Biochemist: This site poses a mixed chemical problem: its helices present greasy and aromatic side chains among charged ones, so a binder has to cover the former without stranding the latter. The target is RNA polymerase from Lentisphaerota, possibly just one domain, and the binder is a 66-residue miniprotein.

The target sequence is: MDELELQAQLEKIHNASYGWAMNCCSRDRNEAMDVLQTAYLKVLQGRAVHKGQSSFKTWFFSVVRYTAAEERRRHWFRRLGLAKFAEEKKTDVFFLEDHSSLDKEEDSKMFHGSFAQLPRRQQEVLHLVFYQNLSLQEASAVMGVSIGSARTHYERGKKNMRKFWSSKVLEF

The starting binder is: SEKEEIIEEFLAVVKKHSGSSDEEIEELREKLRSFTNTQLLQYMMKYLVDNDAVDDLLKILFKNYM

Co-folded model of the target and the binder:
């Protein structure tokens, strides 16, 4: 694939890739953009090469995921592991009480709040399947796990989300 | 509008699972149009959870509330 075709493919999936980077970076917009730009450079410089074993989108999503993990490790070394200790296995959740009449924004905060409580791999597989419309096979390739592992994370993630919503409906 | 898109996605799920007639779907559409955004979400969540359609609920939520 020549450089012009490669650039066109990256542009075609940019919005989807940004959404995935946001998921990988706990919805930190600055970190997500930095990770995405680094992933673009890896591909355009030939440091990451698509070998045709998966779709271009699925492959590039794995590059983004790996790049995000690299950034977390690099940040950890800079801070002597403090970030790793505090938030290594959990996505940060930023809930702000808001007196706004914006019902849709408050509803989105409720959804994000329940989703952010999931373990990282459950967040990944649900995003890949339901937001990105990937199969479990494709999601497992992005995540670098077996399809059986991906299915386990998928089923547990759905169960946890159902549990959260059942609690909210009853809280009137 | 964004709300109208959400309503149409939900109605497609209802029609798929219930076999409702076009007339029943139109009646429901008008009812849902009268809801606030929060009332609409609560209705969809209750309906889809009660009917064991969590996959459909997740698809709506990720598309429209992410």
């Amino acid at each position: 694939m020549d450089e012009l075709e490669l650039q066109a493919q990256l542009e075609k999936i940019h919005n989807a890739s940004y959404g995935w980077a946001m998921n990988c970076c706990s919805r930190d917009r600055n970190e997500a953009m930095d990770v995405l730009q680094t992933a673009y450079l890896k591909v355009l410089q030939g440091r990451a090469v698509h070998k045709g074993q998966s779709s271009f989108k699925t492959w590039f999503f794995s590059v983004v995921r790996y790049t995000a993990a690299e950034e977390r490790r690099r940040h950890w070394f800079r801070r002597l592991g403090l970030a790793k200790f505090a938030e290594e296995k959990k996505t940060d959740v930023f809930f702000l009480e808001d007196h706004s009449s914006l019902d849709k924004e408050e509803d989105s905060k409720m959804f994000h709040g329940s989703f952010a409580q999931l373990p990282r791999r459950q967040q990944e597989v649900l995003h890949l399947v339901f937001y990105q419309n990937l199969s479990l096979q494709e999601a497992s390739a992005v995540m670098g796990v077996s399809i059986g592992s991906a299915r386990t994370h998928y089923e547990r993630g759905k169960k946890n989300m159902r549990k959260f919503w059942s609690s909210k409906v009853l809280e009137f | 509008s964004e709300k109208e898109e959400i309503i149409e996605e939900f109605l497609a799920v209802v029609k798929k699972h219930s076999g409702s007639s076009d007339e029943e779907i139109e009646e429901l559409r008008e009812k849902l149009r009268s809801f606030t955004n929060t009332q609409l979400l609560q209705y969809m969540m209750k309906y889809l959870v009660d009917n064991d359609a969590v996959d459909d609920l997740l698809k709506i939520l990720f598309k429209n509330y992410m």

Structural biologist: Every gain, loss or tie here is a computational estimate, as is every structure. Each round is compared with the incumbent, the best design so far.

Biochemist: Does changing the binder's Asp55 to Phe leave affinity intact?

Structural biologist: No, predicted affinity drops sharply. Asp55, on helix 4, lies against the target's Phe130 and forms a salt bridge with its Lys158. The variant cannot be placed reliably, perhaps because a bulky, neutral ring cannot replace that charge pairing.

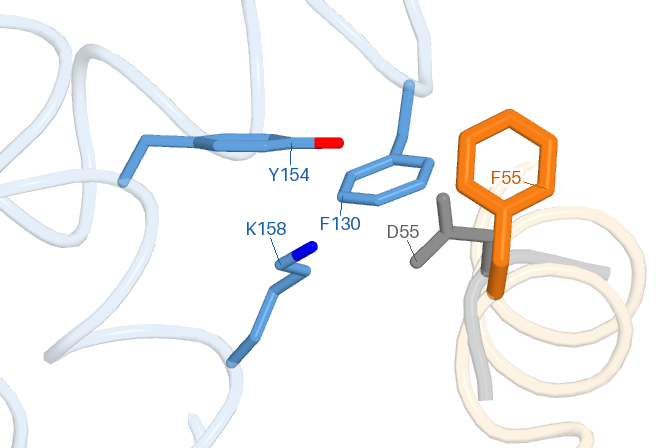
Asp55 to Phe near Phe130, Tyr154 and Lys158, with the old side chain gray, the new one orange and target residues blue. In every panel, a dashed line is a polar contact in that particular model; the description keeps to bonds found in a majority of the models.

Biochemist: Does Glu2 to Arg tend to improve or spoil binding?

Structural biologist: It seems to do neither in the prediction. Helix 1 loses its salt bridge to the target's Lys104, and some binder contacts with Lys104 and Asp107 go too, so the bridge looks dispensable. We keep Glu2.

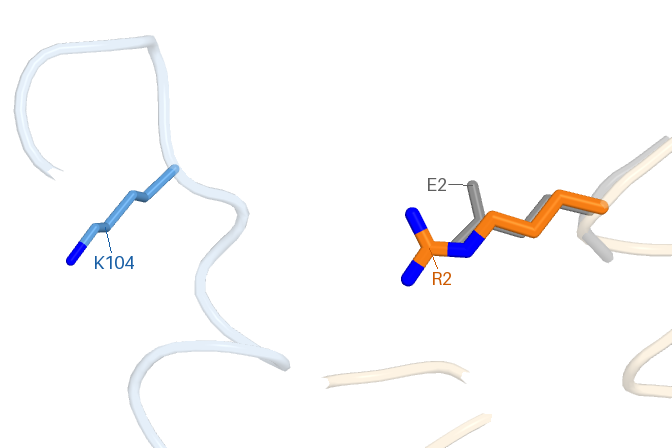
Glu2 to Arg, with the target's Lys104.

Biochemist: Verdict on Asp52 to Gly?

Structural biologist: Neutral, as computed. This binder loop residue gives up a salt bridge with the target's Arg162, and glycine makes no lasting contact. Exposed ion pairs often contribute little because water competes for both partners. The incumbent stays.

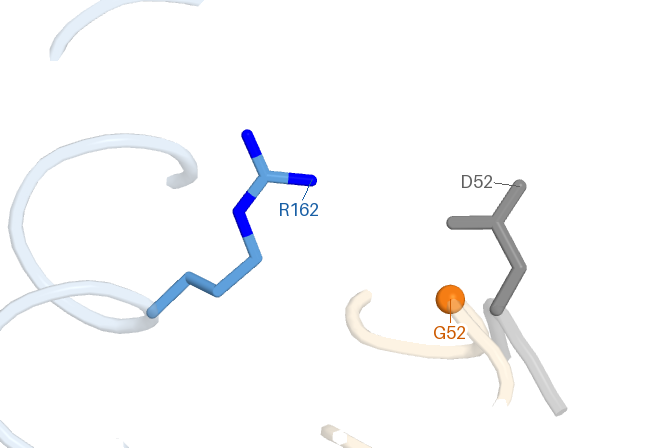
Asp52 to Gly, with the target's Arg162.

Biochemist: Is the binder improved by Met45 to Glu together with Asp52 to Gly?

Structural biologist: It appears not; predicted binding is far worse, with no dependable arrangement of the complex. Since Gly52 alone is harmless, suspicion falls on Glu45. Met45, on helix 3, rests against the target's Met110 and Trp165, where burying a carboxylate would probably be costly.

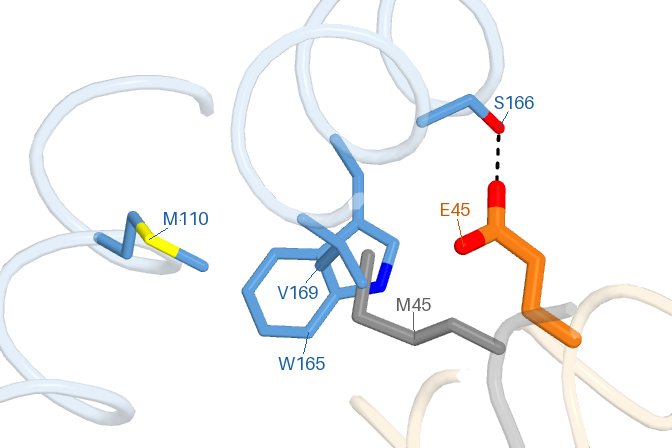
Met45 to Glu, with the target's Met110, Trp165, Ser166 and Val169.

Biochemist: Does affinity survive Leu41 to Arg?

Structural biologist: No, it falls in the model. Leu41, on helix 3, leans on the target's Asp107. Arginine adds a salt bridge there and reaches the target's Met110, but the binder's Thr38 loses its hydrogen bond to Asp107. The new pairing may not repay that loss and the cost of shedding water.

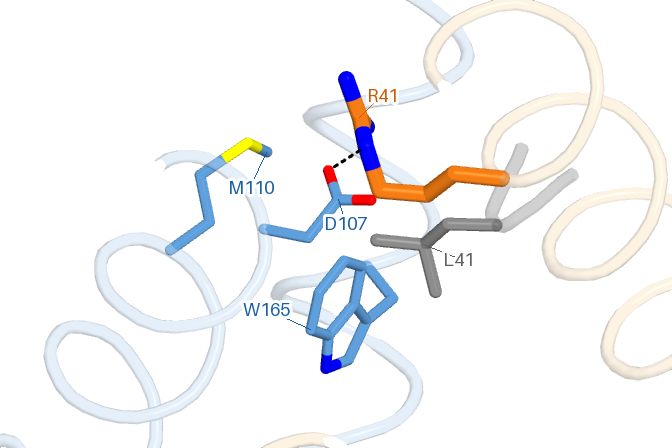
Leu41 to Arg, with the target's Asp107, Met110 and Trp165.

Biochemist: Do Tyr65 to Leu and Met66 to Asp, made together, help or harm?

Structural biologist: They are predicted to harm binding greatly, leaving its geometry uncertain. Tyr65, ending helix 4, covers the target's Lys104, Asp107, Ser108 and Phe111, while the terminal Met66 meets its Phe111, His112, Phe115 and Tyr131. Losing a ring and adding charge beside aromatics could both hurt; this round cannot separate them.

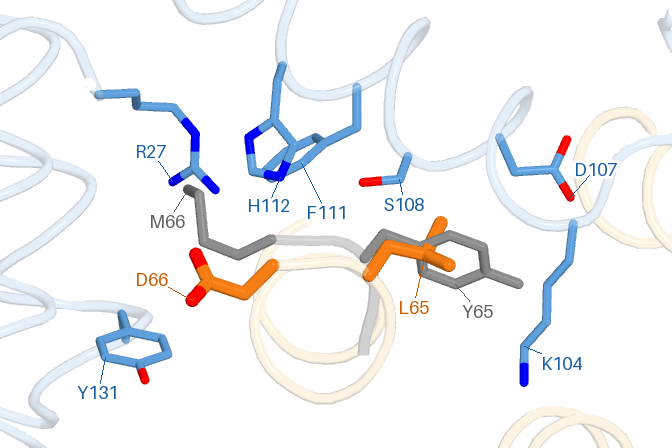
Tyr65 to Leu and Met66 to Asp, with target residues including Phe111, His112 and Tyr131.

Biochemist: Verdict on Tyr65 to Met?

Structural biologist: Detrimental, by the prediction. Methionine still touches the target's Asp107 and Phe111 and keeps a backbone hydrogen bond to His112, but lets go of Lys104 and Ser108. The binder's Asn64 and Met66 also lose contacts. A flexible chain seems a poor replacement for the broad ring.

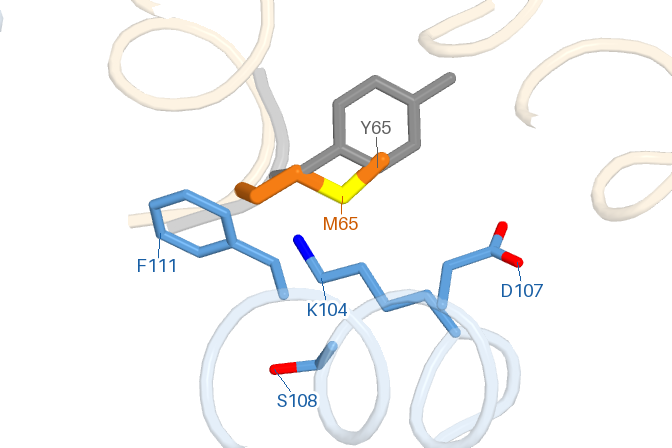
Tyr65 to Met, with the target's Lys104, Asp107, Ser108 and Phe111.

Biochemist: Is the binder improved by Leu58 to Val?

Structural biologist: It appears not; computed binding worsens severely, and no trustworthy complex emerges. Leu58, on helix 4, nestles among the target's Phe130, Lys158 and Trp165. Valine is shorter and less suited to helices, so it may leave that space underfilled.

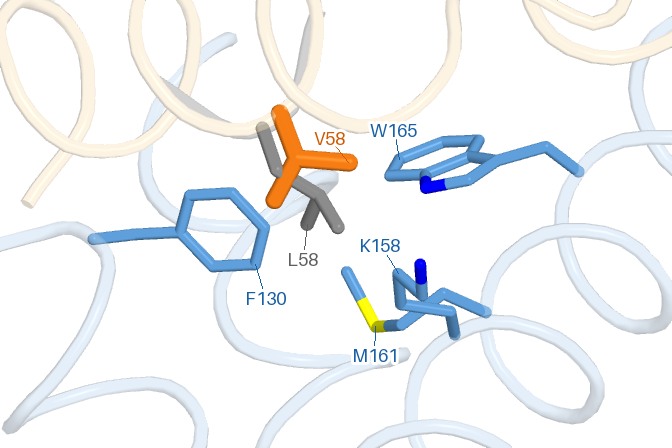
Leu58 to Val, with the target's Phe130, Lys158, Met161 and Trp165.

Biochemist: Do Thr38 to Asn and Leu58 to Glu together leave affinity intact?

Structural biologist: No, expected affinity plunges, and the binder's placement is unresolved. Thr38, on helix 3, normally hydrogen-bonds to the target's Asp107, while Glu58 would put a charge between the target's aromatic rings. The latter is a plausible culprit, but neither substitution is tested alone.

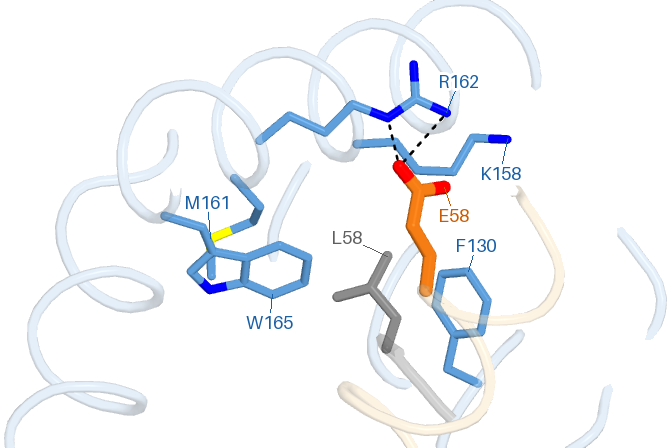
Leu58 to Glu, with target residues including Phe130, Lys158 and Trp165.

Biochemist: Does Tyr65 to Asn tend to improve or spoil binding?

Structural biologist: It tends to spoil it in the model. Asparagine retains only the backbone hydrogen bond to the target's His112, and the binder's Thr38 and Asn64 lose their hydrogen bonds too. The small amide apparently cannot cover the target's Phe111.

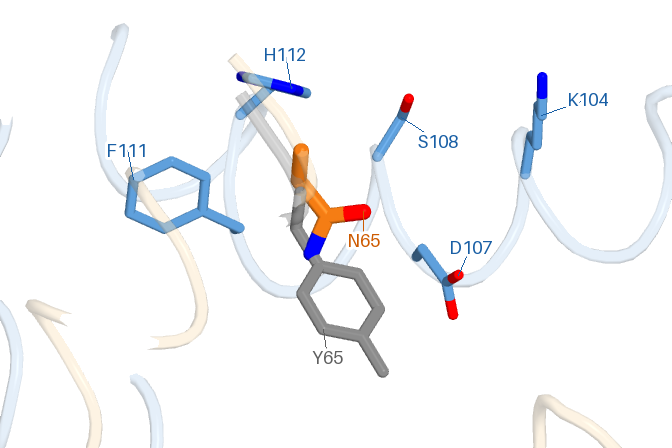
Tyr65 to Asn, with target residues including Asp107, Phe111 and His112.

Biochemist: Verdict on Met45 to Phe?

Structural biologist: Detrimental, as modelled. The ring keeps the target's Trp165 and trades Met110 for Ser166 and Val169. The binder's Leu41 gains contact with Trp165, but Leu57 and Leu58 lose theirs, and Asp52 loses its salt bridge. The rigid ring may push helix 4 away from that tryptophan.

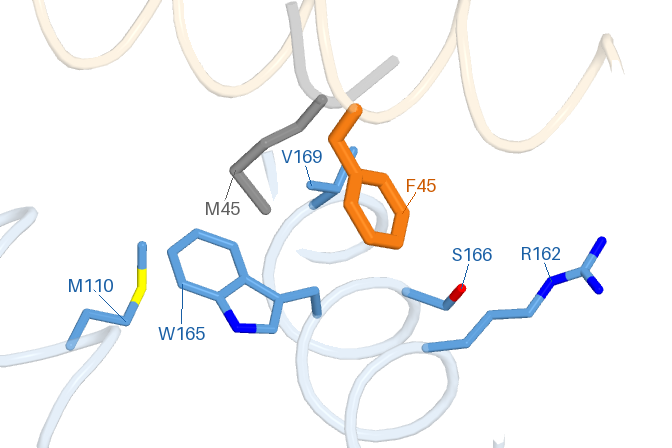
Met45 to Phe, with target residues including Met110, Trp165 and Val169.

Biochemist: Is the binder improved by Met45 to Leu with Met66 to Gln?

Structural biologist: It appears not; predicted binding hardly changes. Leu45 stays on the target's Trp165 and exchanges Met110 for Phe172. Gln66 keeps the target's His112 and Tyr131 but leaves Phe111 and Phe115. Both may be tolerated, or their effects may cancel. Neither is carried forward.

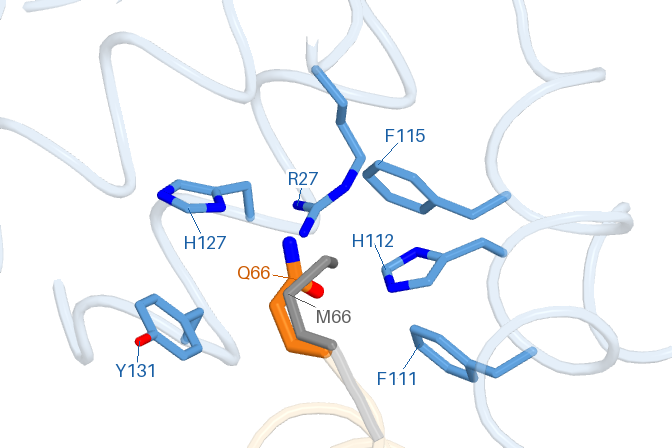
Met66 to Gln, with target residues including Phe111, His112, Phe115 and Tyr131.

Biochemist: Do Asn37 to Ser and Gln42 to Met together leave affinity intact?

Structural biologist: Predicted affinity actually increases. Both sit on helix 3. Asn37 only grazes the target's Asp103, Lys104 and Asp107, whereas serine hydrogen-bonds to Asp107. Gln42 has no stable partner, whereas methionine reaches the target's Phe172. Either the polar bond or the greasy contact could be responsible, and the pair enters the incumbent.

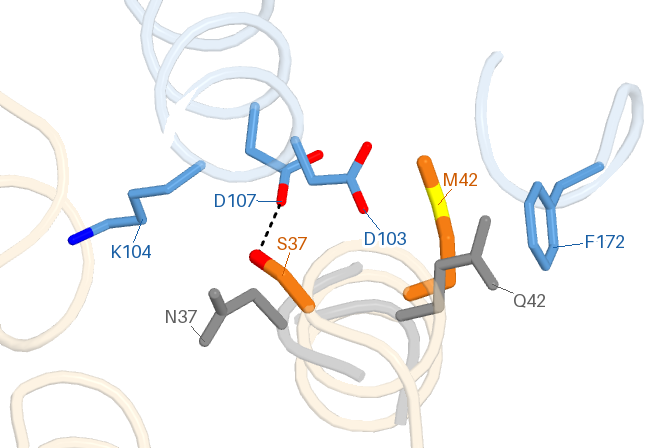
Asn37 to Ser and Gln42 to Met, with the target's Asp103, Lys104, Asp107 and Phe172.

Biochemist: Do Asn64 to Gln and Tyr65 to Lys, combined, help or harm?

Structural biologist: They harm it badly in the prediction, which settles on no convincing complex. Asn64, on helix 4, bonds to the target's Lys104 through the backbone. Lys65 would replace the ring against the target's Phe111 and bring positive charge near Lys104, though the blame cannot be divided.

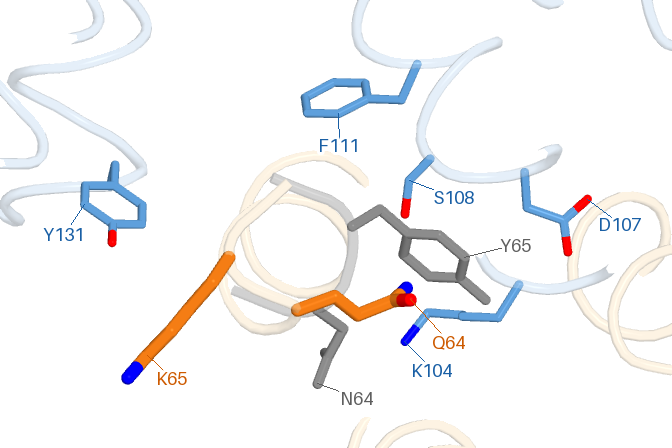
Asn64 to Gln and Tyr65 to Lys, laid onto the earlier design's pose, with target residues including Lys104 and Phe111.

Biochemist: Verdict on Tyr65 to His?

Structural biologist: Strongly detrimental, as computed. Histidine keeps the target's Asp107, Phe111 and His112 but loses Lys104 and Ser108, and the binder's Ser37 and Asn64 lose hydrogen bonds. A smaller, more polar ring seems insufficient, although the contacts do not explain so large a drop.

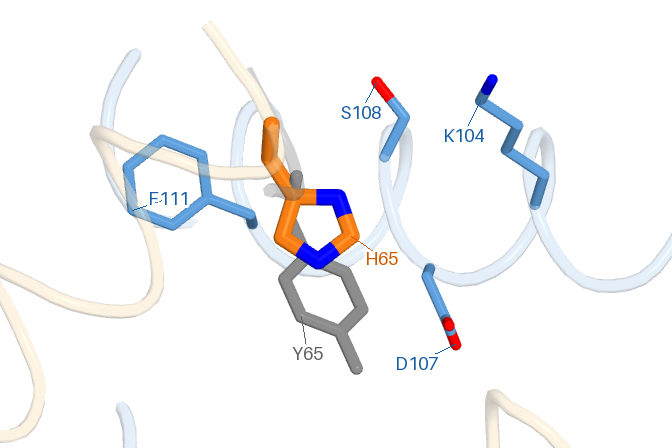
Tyr65 to His, with the target's Lys104, Asp107, Ser108 and Phe111.

Biochemist: Is the binder improved by Ala53 to Gly?

Structural biologist: It appears so in the prediction, and Gly53 joins the incumbent. Neither residue holds a contact with the target, and the binder's Asp52 even loses its bridge to the target's Arg162, so contacts do not explain the gain. Glycine may ease the turn between helices 3 and 4.

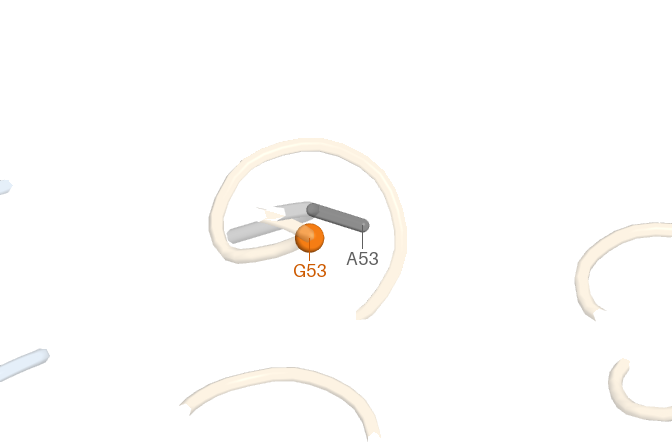
Ala53 to Gly, with no target residue close enough to be drawn.

Biochemist: Does Leu58 to Trp leave affinity intact?

Structural biologist: Modelled affinity actually rises, and Trp58 is carried forward. The indole keeps the target's Phe130, Lys158 and Trp165 and extends to Met161 and Arg162. Helix 3 gains contacts with the target's Val169 and Phe172 while giving up some with Asp103 and Met110. Given valine's result, this pocket seems to reward a large hydrophobic surface.

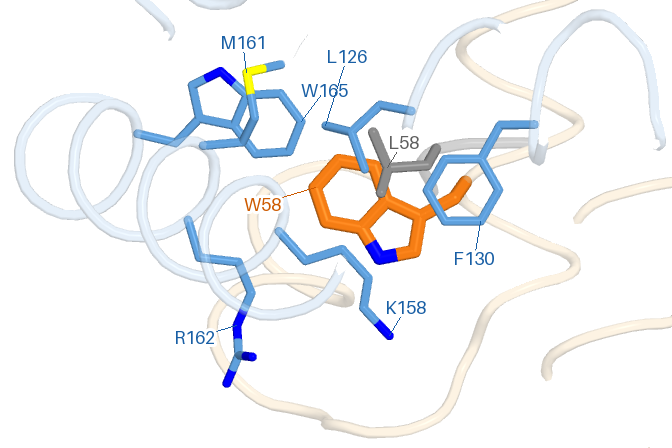
Leu58 to Trp, with target residues including Phe130, Lys158, Met161, Arg162 and Trp165.

Biochemist: Does Tyr65 to Glu tend to improve or spoil binding?

Structural biologist: It is predicted to spoil it severely, with no reliable placement. In the incumbent, Tyr65 lies against the target's Asp107 and Phe111. Glutamate would remove the ring and probably be repelled by that aspartate.

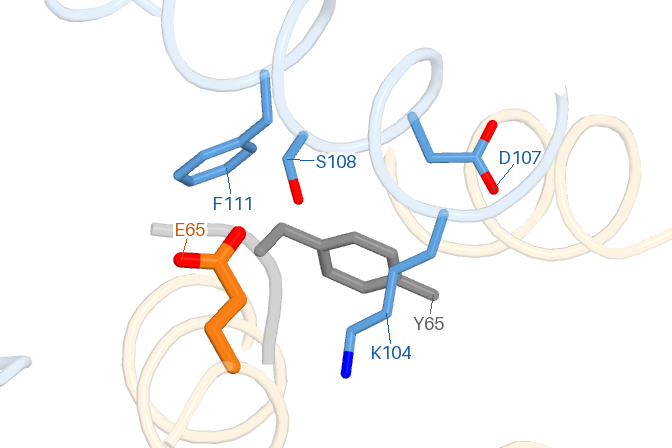
Tyr65 to Glu, laid onto the earlier design's pose, with target residues including Asp107 and Phe111.

Biochemist: Verdict on Phe62 to Tyr?

Structural biologist: Strongly detrimental, by the prediction. Either ring, on helix 4, touches the target's Phe111, Phe115, Leu126, Phe130 and Tyr131, so the contacts give no explanation. Possibly the added hydroxyl is buried in this oily pocket without a hydrogen-bonding partner.

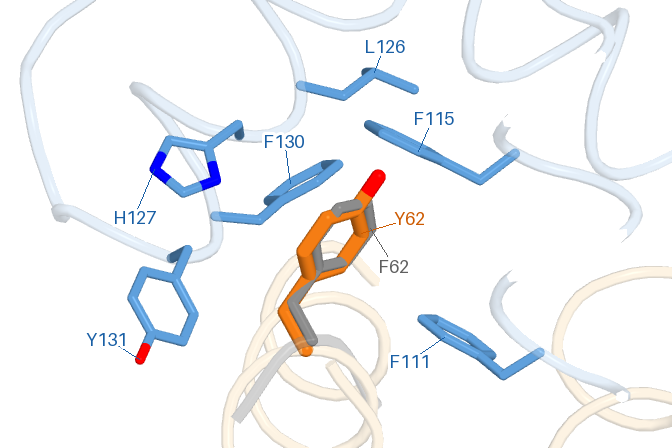
Phe62 to Tyr, with target residues including Phe111, Phe115, Leu126, Phe130 and Tyr131.

Biochemist: Which design comes out best overall?

Structural biologist: The one carrying Asn37 to Ser, Gln42 to Met, Ala53 to Gly and Leu58 to Trp. It is predicted to bind far better than the start, with a confidently modelled interface.

Its sequence is: SEKEEIIEEFLAVVKKHSGSSDEEIEELREKLRSFTSTQLLMYMMKYLVDNDGVDDLWKILFKNYM

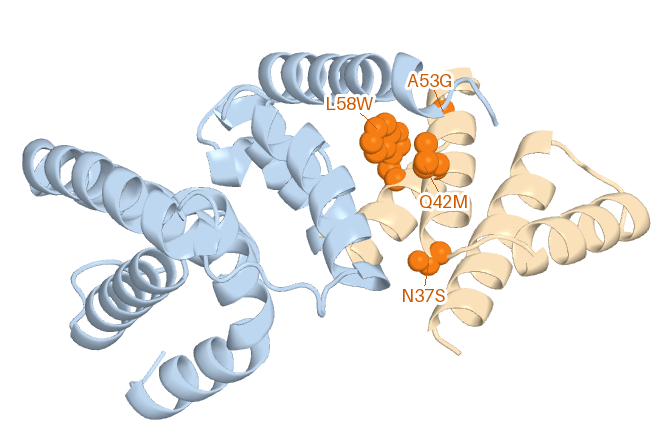
The final complex, with the target pale blue, the binder pale orange and side chains that differ from the start as orange spheres.

Biochemist: What does this target want from a binder?

Structural biologist: The predictions favor large, water-avoiding side chains along helix 4: Trp58 between the target's Phe130 and Trp165, Phe62 in the aromatic pocket, and Tyr65 over the target's Phe111, where every replacement tried does worse. Beside them, they favor Asp55 paired with the target's Lys158.

On helix 3, they favor Leu41, methionine or perhaps leucine at 45 against the target's Trp165, and the combination of Ser37 and Met42, reaching the target's Asp107 and Phe172. Glycine suits loop position 53, while the salt bridges from the binder's Glu2 and Asp52 appear optional.

They argue against charge at binder positions 41, 45 and 65, and probably 58, against a phenyl ring at 45 or 55, against shrinking residue 58, and against adding even a hydroxyl to Phe62.